The target was a bacterial YbjN domain-containing protein, with this sequence: MATSVEDLEMYLDRLERRYERQPDGTLLVAFGPGQPPVALRVAPPVALAQAEIGPCPPDTGADAERAALLYRRLLELNASGLVHAAYGIERHQGRGHIVLASAVELANLDLNELEAVLADLDIALAEHVPELRRLVSDDTPREGAR

The starting design was an 80-residue minibinder: SSGLTPRMLHRKLSAALDRLLRVIEKYPGIPPELRDEVIAVKRKLEAIDPDSRDAVGRIEDEYGKVVVKVVREVRRLEAQ

The predicted pose of the binder on its target:
Amino acid sequence: MATSVEDLEMYLDRLERRYERQPDGTLLVAFGPGQPPVALRVAPPVALAQAEIGPCPPDTGADAERAALLYRRLLELNASGLVHAAYGIERHQGRGHIVLASAVELANLDLNELEAVLADLDIALAEHVPELRRLVSDDTPREGAR
Amino acid sequence: SSGLTPRMLHRKLSAALDRLLRVIEKYPGIPPELRDEVIAVKRKLEAIDPDSRDAVGRIEDEYGKVVVKVVREVRRLEAQ
Repeated sequence: MATSVEDLEMYLDRLERRYERQPDGTLLVAFGPGQPPVALRVAPPVALAQAEIGPCPPDTGADAERAALLYRRLLELNASGLVHAAYGIERHQGRGHIVLASAVELANLDLNELEAVLADLDIALAEHVPELRRLVSDDTPREGAR
Repeated sequence: SSGLTPRMLHRKLSAALDRLLRVIEKYPGIPPELRDEVIAVKRKLEAIDPDSRDAVGRIEDEYGKVVVKVVREVRRLEAQ
């Protein structure tokens, strides 16, 4: 079972996954083009797998309605077929950031479980990221249906 | 899984398997045997007691195996 970052590196090597180790021990695992990397960290008693999608619109002023629509969509996605992960919002210096996160108990984390968690994240991100990015970064005002 | 009731996990697995079948439809090069395998896991899920933690947990393990296979096939086809 994995108990260290080095154990996770061994698993990623055996899975032939590309990754970059950060100075703090975070492993950034590359997914497909146009998809965010997944950050793996050992935070006993769990390993955390996390992808940052991007910043939320401001939730004040002219962008407040768009932020609310985003939050509703994230809740809807959480209620659909996400098995190992959930969307959340992490605040950094007053700005919300969309995060898809999974926590896996280290006692249960072997090569096969890591591979399954990464696959589940991969397919969810591939389906959701293009939609979520359009929702948060619409540069053209939409008329009528708002 | 560890924070979900068995019934909630059962519902999430059902939706996840349906999503997996939709992904498979987008990639005609995926072997029909793999689609049949996903359908078989879905039928097992429908047949178990949704309040049984052990039974739902076994289906969760089967889901993990099939999602890996589907993602591998998707990635293989995208590399062509």

Every structure and every effect described here was predicted by computer, not measured.

The first mutant combined Glu60Phe and Val68Leu on the binder's third helix. Glu60 had only grazed the target's Val83 and His84, while Val68 had rested against its Glu115 and Ala116. Computed binding went down sharply, and the binder could no longer be placed with confidence. Added bulk may have been to blame, at either position. The starting sequence remained the working design.

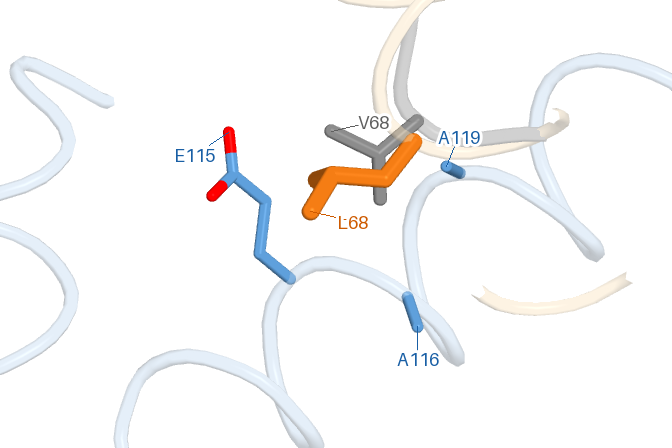
Val68Leu, with the old side chain in gray, the new one in orange, and the target's Glu115, Ala116 and Ala119 in blue. Only one of the repeated predictions is pictured each time, with dashes for its possible hydrogen bonds; the discussion ignores those that don't recur across predictions.

Next came Ala16Tyr with Tyr63Phe. Ala16, on the first helix, had sat against the target's Gly81. Tyr63 had touched the target's Val83 and hydrogen-bonded to its Asp120. Computed binding went far down, again leaving no reliable picture of the complex. Perhaps tyrosine was too large for position 16, or phenylalanine's lack of a hydroxyl mattered at 63.

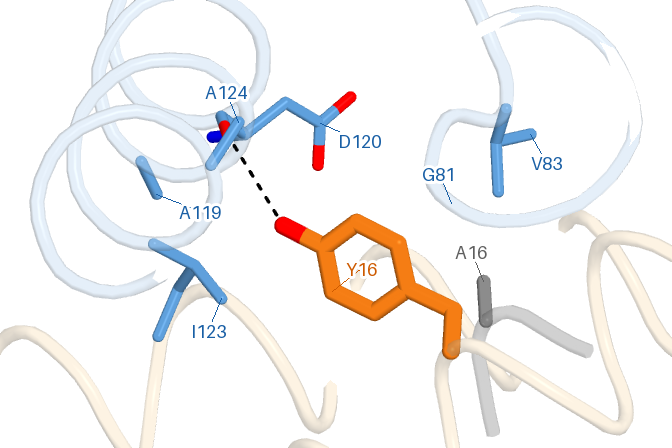
Ala16Tyr beside the target's Gly81, Val83 and Asp120.

Val71Ile and Arg75Lys were tried together. Val71 had lain against the target's Ala119, Asp122 and Ile123, and Arg75 had formed a salt bridge with that aspartate, close to the target's like-charged Arg17. This pair sent computed binding down. Both replacements kept the same partners, and contacts were even added elsewhere, so the structure offered no clear explanation.

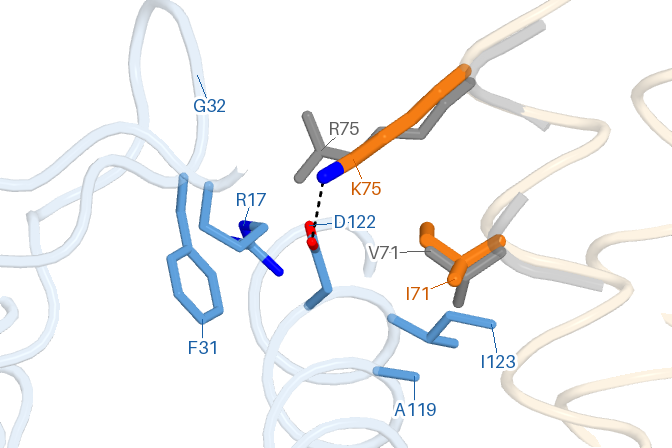
Val71Ile and Arg75Lys with the target's Arg17, Ala119, Asp122 and Ile123.

Another mutant paired Arg11Pro with Val71His. Arg11 had no consistent partner, and Val71 still faced the target's Ala119, Asp122 and Ile123. Computed binding went up, and both mutations entered the working design. Histidine kept valine's contacts and added a hydrogen bond to the target's Asp122, although the binder's Arg75 lost its salt bridge there. A ring able both to pack and to hydrogen-bond plausibly suited this partly acidic patch, but the proline may have contributed too.

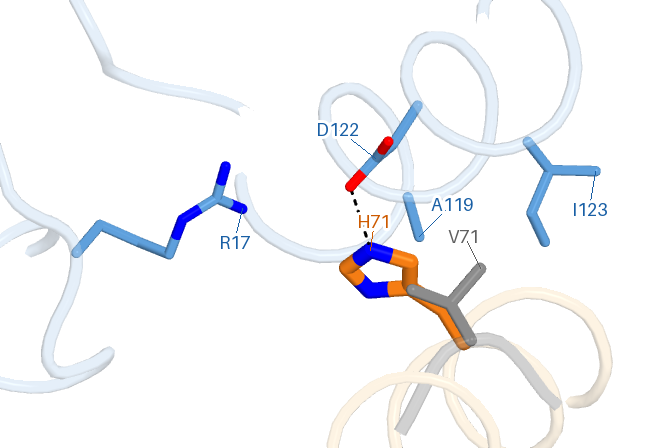
Val71His among the target's Ala119, Asp122 and Ile123.

On that background came Leu9Gln and Glu60Asn. Leu9 had brushed the target's Val83, and Glu60 by now hydrogen-bonded to its His84. Computed binding stayed about level, and neither mutation was kept. Gln9 remained at the fringe while Asn60 preserved the hydrogen bond, suggesting that a neutral polar group could serve at position 60.

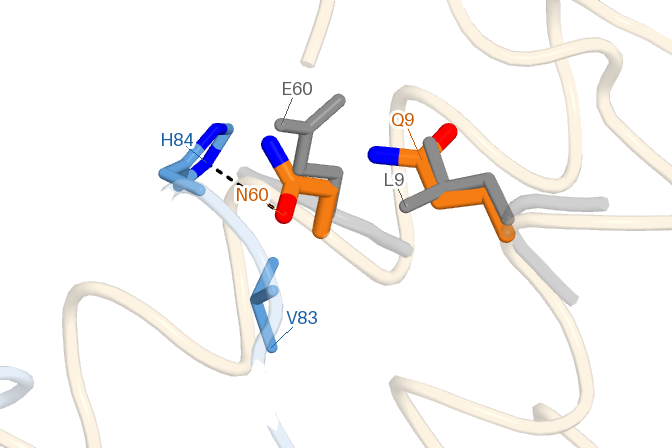
Glu60Asn and Leu9Gln near the target's Val83 and His84.

Tyr63Arg was tested alone, replacing a ring that had leaned on the target's Asp120 and hydrogen-bonded to it. Down went computed binding. Arginine made a salt bridge with that aspartate and touched the target's Val83, but the binder's Arg19 and Leu20 came away from the target's Ile123. An opposite charge was apparently no substitute for tyrosine's rigid shape and hydroxyl.

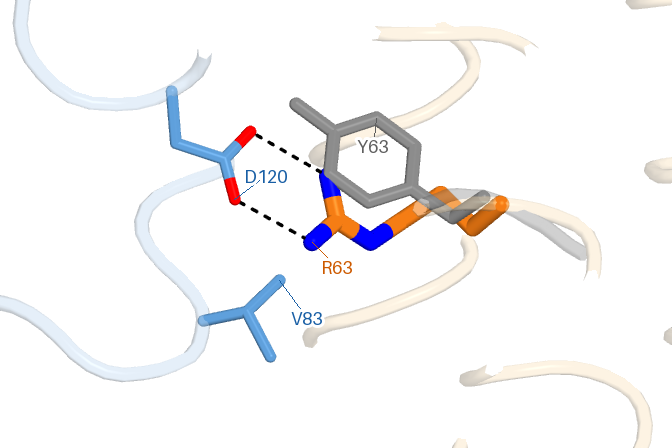
Tyr63Arg with the target's Val83 and Asp120.

Val67Met and Val70Phe followed. Val67 had contacted the target's Ala119, and Val70 had scarcely reached its Ile123. With these two, computed binding went down. Both new side chains met the target's Ile123, while the binder's Arg19 and Leu20 lost touch with it and its Lys12 lost a hydrogen bond to the target's Asn78. The bulkier third helix may have displaced the first.

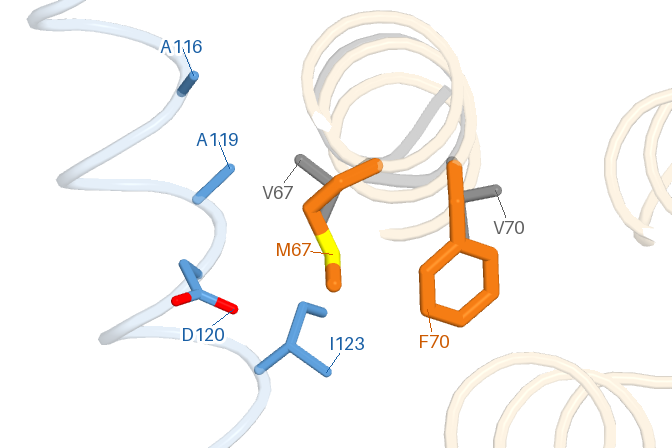
Val67Met and Val70Phe opposite the target's Ala119, Asp120 and Ile123.

Ala15Gly removed a methyl group from a residue that had rested on the target's Ser80. Computed binding went up, and glycine joined the working design. Its backbone now hydrogen-bonded to the backbone of that serine, and the binder's Lys12 settled against the target's Leu82. Having no side chain here probably let the helix approach the target's loop more closely.

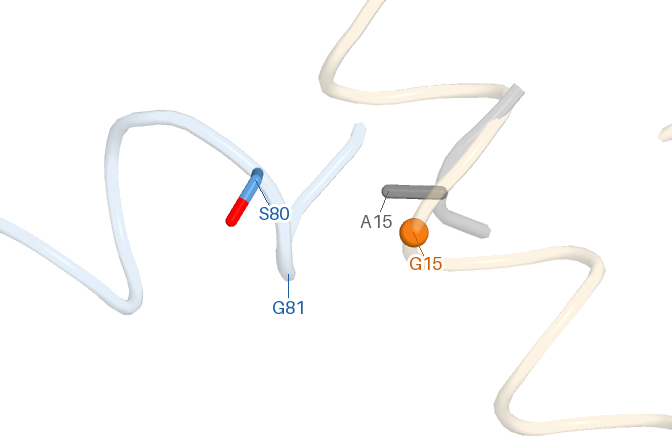
Ala15Gly next to the target's Ser80 and Gly81.

The next mutant carried Leu13Tyr and Arg75Phe. Leu13 had pressed on the target's Val83, and Arg75 had sat near the positive charge of its Arg17. The pair brought computed binding down. Tyr13 kept leucine's partner and Phe75 found the target's Phe31, but the binder's Tyr63 and Leu20 lost the target's Val83 and Ile123, respectively. Either new ring might have disturbed the existing fit.

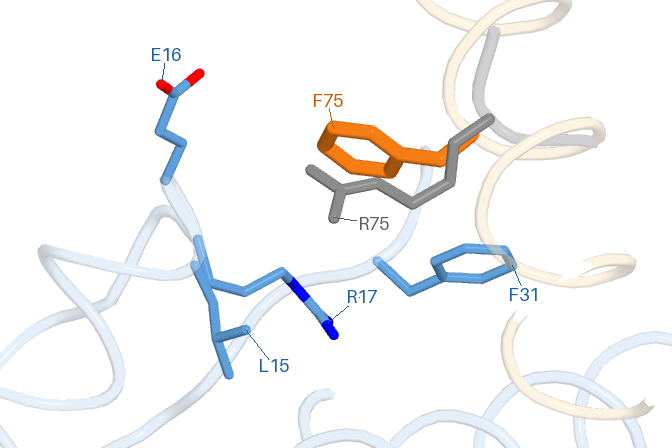
Arg75Phe beside the target's Arg17 and Phe31.

Then came Glu62Leu with Gly64Lys. Glu62 had made no lasting contact, and Gly64 had just skimmed the target's Ala116. Here computed binding went up, so both were carried forward. Leu62 stayed out of the interface, whereas Lys64 lay along the target's His84 and Ala116 and formed a salt bridge with its Glu113. That charge pairing seemed the likelier cause, though lysine was never tested alone.

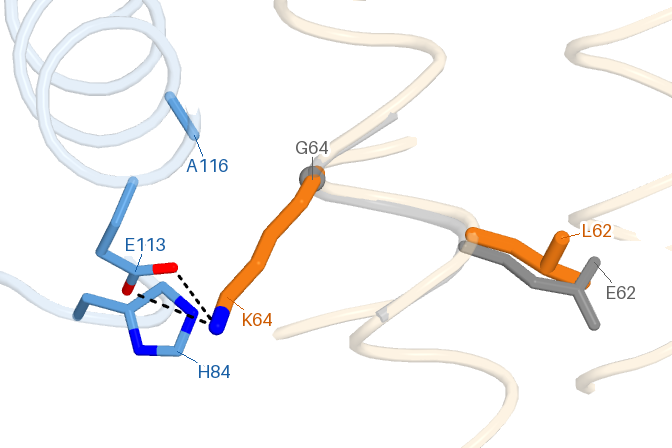
Gly64Lys and Glu62Leu, shown with the target's His84, Glu113 and Ala116.

Lys12Met changed a residue that had hydrogen-bonded to the target's backbone at Asn78 and Leu82 while lying against that leucine. Computed binding went down. Methionine made only glancing contact with this stretch of the target. It resembles lysine in shape but has no amino group to offer backbone carbonyls, so the missing hydrogen bonds were the probable reason.

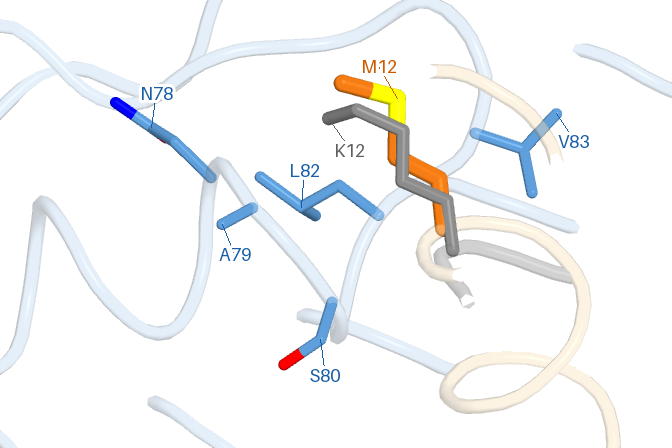
Lys12Met with the target's Asn78, Ser80 and Leu82.

Pro11Ala was combined with His71Val. Pro11 had lightly touched the target's Ala79 and Ser80, and His71 had held its hydrogen bond to the target's Asp122. Computed binding went down steeply. Ala11 found no regular partner, and Val71 kept the packing without the hydrogen bond. The binder's Gly15 also lost its backbone bond. This supported a role for histidine, though positions 11 and 71 had again changed together.

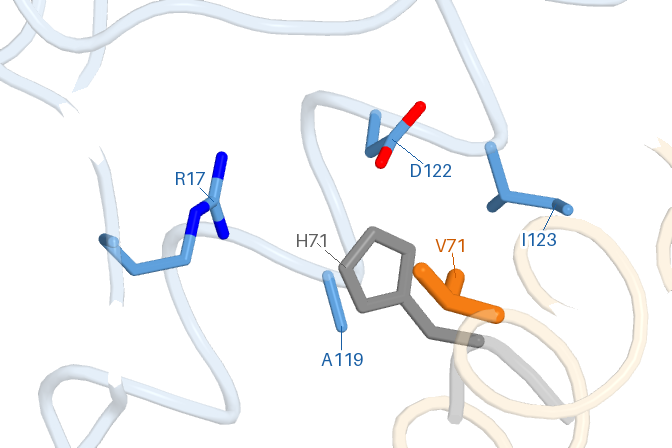
His71Val among the target's Ala119, Asp122 and Ile123.

Lys12Arg and Tyr63Thr made up the next mutant. Lys12 had bonded to the target's backbone at Asn78 and Leu82, and Tyr63 had engaged its Val83 and Asp120. Together they drove computed binding far down. Arg12 retained the backbone hydrogen bonds, but Thr63 had no dependable contact with the target. Suspicion therefore fell mainly on the short threonine, without clearing arginine.

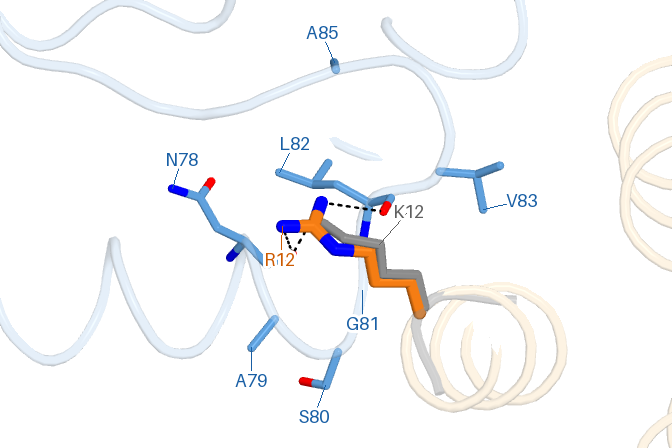
Lys12Arg alongside the target's Asn78, Ala79 and Leu82.

Lys12Asn was paired with Val67Asn, replacing that same backbone-binding lysine and the valine resting on the target's Ala119. Computed binding went down by a wide margin. Asn12 bonded to the target's backbone at Leu82 but not Asn78, and Asn67 bonded to it at Ala119. Meanwhile, the binder's Arg19 lost a salt bridge to the target's Asp120. Asparagine may have been too short at position 12, too polar at 67, or both.

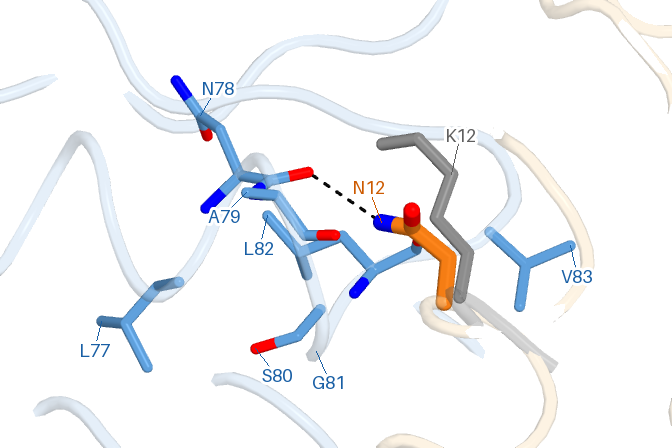
Lys12Asn near the target's Asn78, Ser80 and Leu82.

Next were Val23Thr and Arg75Leu. Val23 had touched the target's Ile123, while Arg75 had hydrogen-bonded to the backbone of the target's Glu16 and lain against its Arg17. Computed binding went up, making this the working design. Both new residues touched the target only faintly, but the binder's Leu20 and Val70 closed onto the target's Ile123. That packing, or relief of the repulsion between arginines, may have outweighed losses that included the backbone bond from the binder's Gly15.

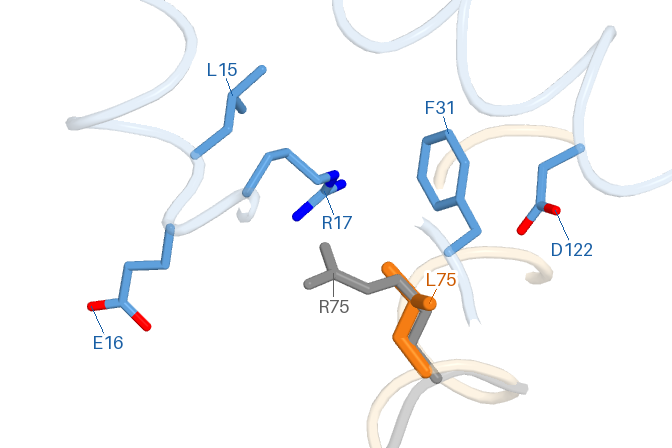
Arg75Leu with the target's Arg17, Phe31 and Asp122.

Val70Arg replaced the valine that now rested on the target's Ile123. It took computed binding a long way down. Arginine kept that contact and formed a salt bridge with the target's Asp122, but the binder's neighboring His71 left the target's Ile123 and hydrogen-bonded to its Arg17. The new charge pair possibly came at the cost of a better arrangement around the histidine.

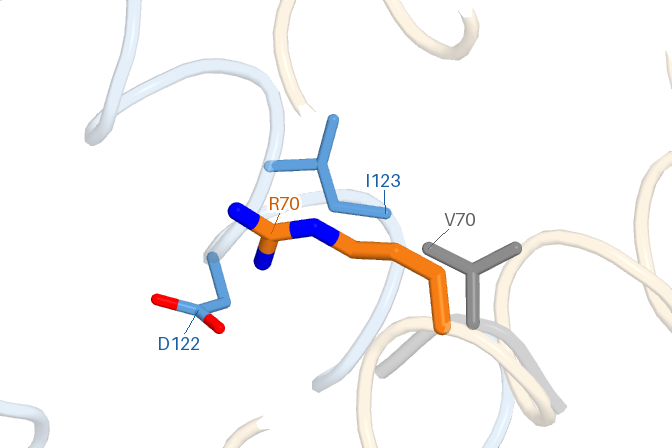
Val70Arg beside the target's Asp122 and Ile123.

Ala16Phe came with Thr23Ser. Both old residues had made only light contact, Ala16 with the target's Ser80 and Val83, and Thr23 with its Ile123. Computed binding went down heavily. Ser23 remained marginal, while Phe16 pressed against the target's Gly81, Leu82, Val83 and Asp120. The binder's Arg19 lost its salt bridge to that aspartate, and its Tyr63 lost contact with that valine. The ring probably crowded them out, consistent with the earlier mutant containing Ala16Tyr.

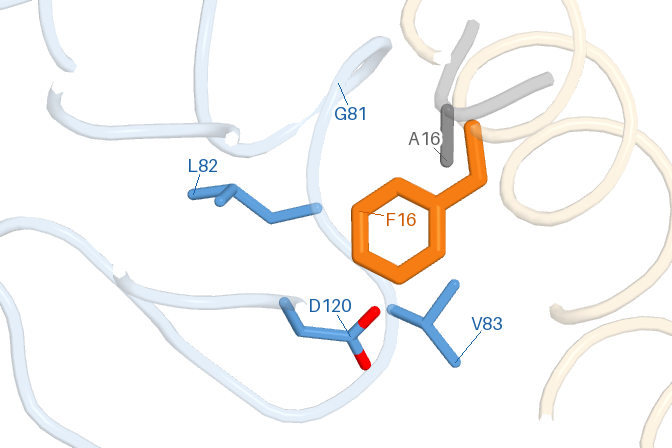
Ala16Phe with the target's Gly81, Leu82, Val83 and Asp120.

Leu9Ile and Pro11Met changed residues that had grazed the target, Leu9 at Val83 and Pro11 at Ala79 and Ser80. Computed binding hardly moved, and the working design stood. Both replacements stayed peripheral, which suggested that these positions were tolerant and that proline was not essential.

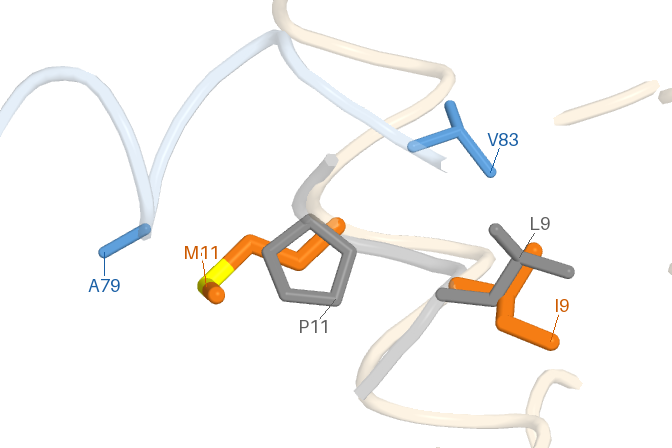
Pro11Met and Leu9Ile near the target's Ala79 and Val83.

The best design overall thus carried Arg11Pro, Ala15Gly, Val23Thr, Glu62Leu, Gly64Lys, Val71His and Arg75Leu. Its computed binding had gone far up from the start, and its interface was predicted with confidence. Its sequence was: SSGLTPRMLHPKLSGALDRLLRTIEKYPGIPPELRDEVIAVKRKLEAIDPDSRDAVGRIEDLYKKVVVKVHREVLRLEAQ

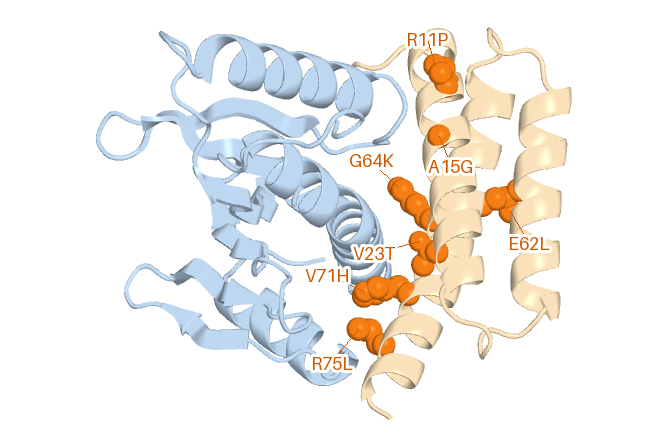
The whole final complex, with the target in pale blue, the binder in pale orange, and side chains that differ from the start as orange spheres.

So what did this target want from a binder? On the first helix, the predictions favored a long hydrogen-bond donor such as Lys12 for the target's backbone at Asn78 and Leu82, leucine at 13 against its Val83, and glycine at 15 beside its Ser80, with position 16 kept small. The binder's Arg19, Leu20 and Arg22 were never varied, but they met the target's Asp120, Ile123 and Glu127, respectively.

On the third helix, the predictions favored tyrosine at 63 for the target's Val83 and Asp120, lysine at 64 for its Glu113, and histidine at 71 for its Asp122, though the last two were only tested alongside other mutations. Compact valines at 67, 68 and 70 fitted against the target's helix. A polar residue at 60 served the target's His84, and the binder's unvaried Arg72 paired with the target's Glu115. At 75, near the target's Arg17, the favored design had a neutral leucine.

The predictions argued against giving up the hydrogen bonds at binder positions 12, 63 and 71, against arginine at 70, and, on the evidence of paired mutations, against aromatic rings at 16 or extra bulk in place of the third helix's valines. A new salt bridge or a larger contact patch was not enough to raise computed binding when the established fit suffered for it.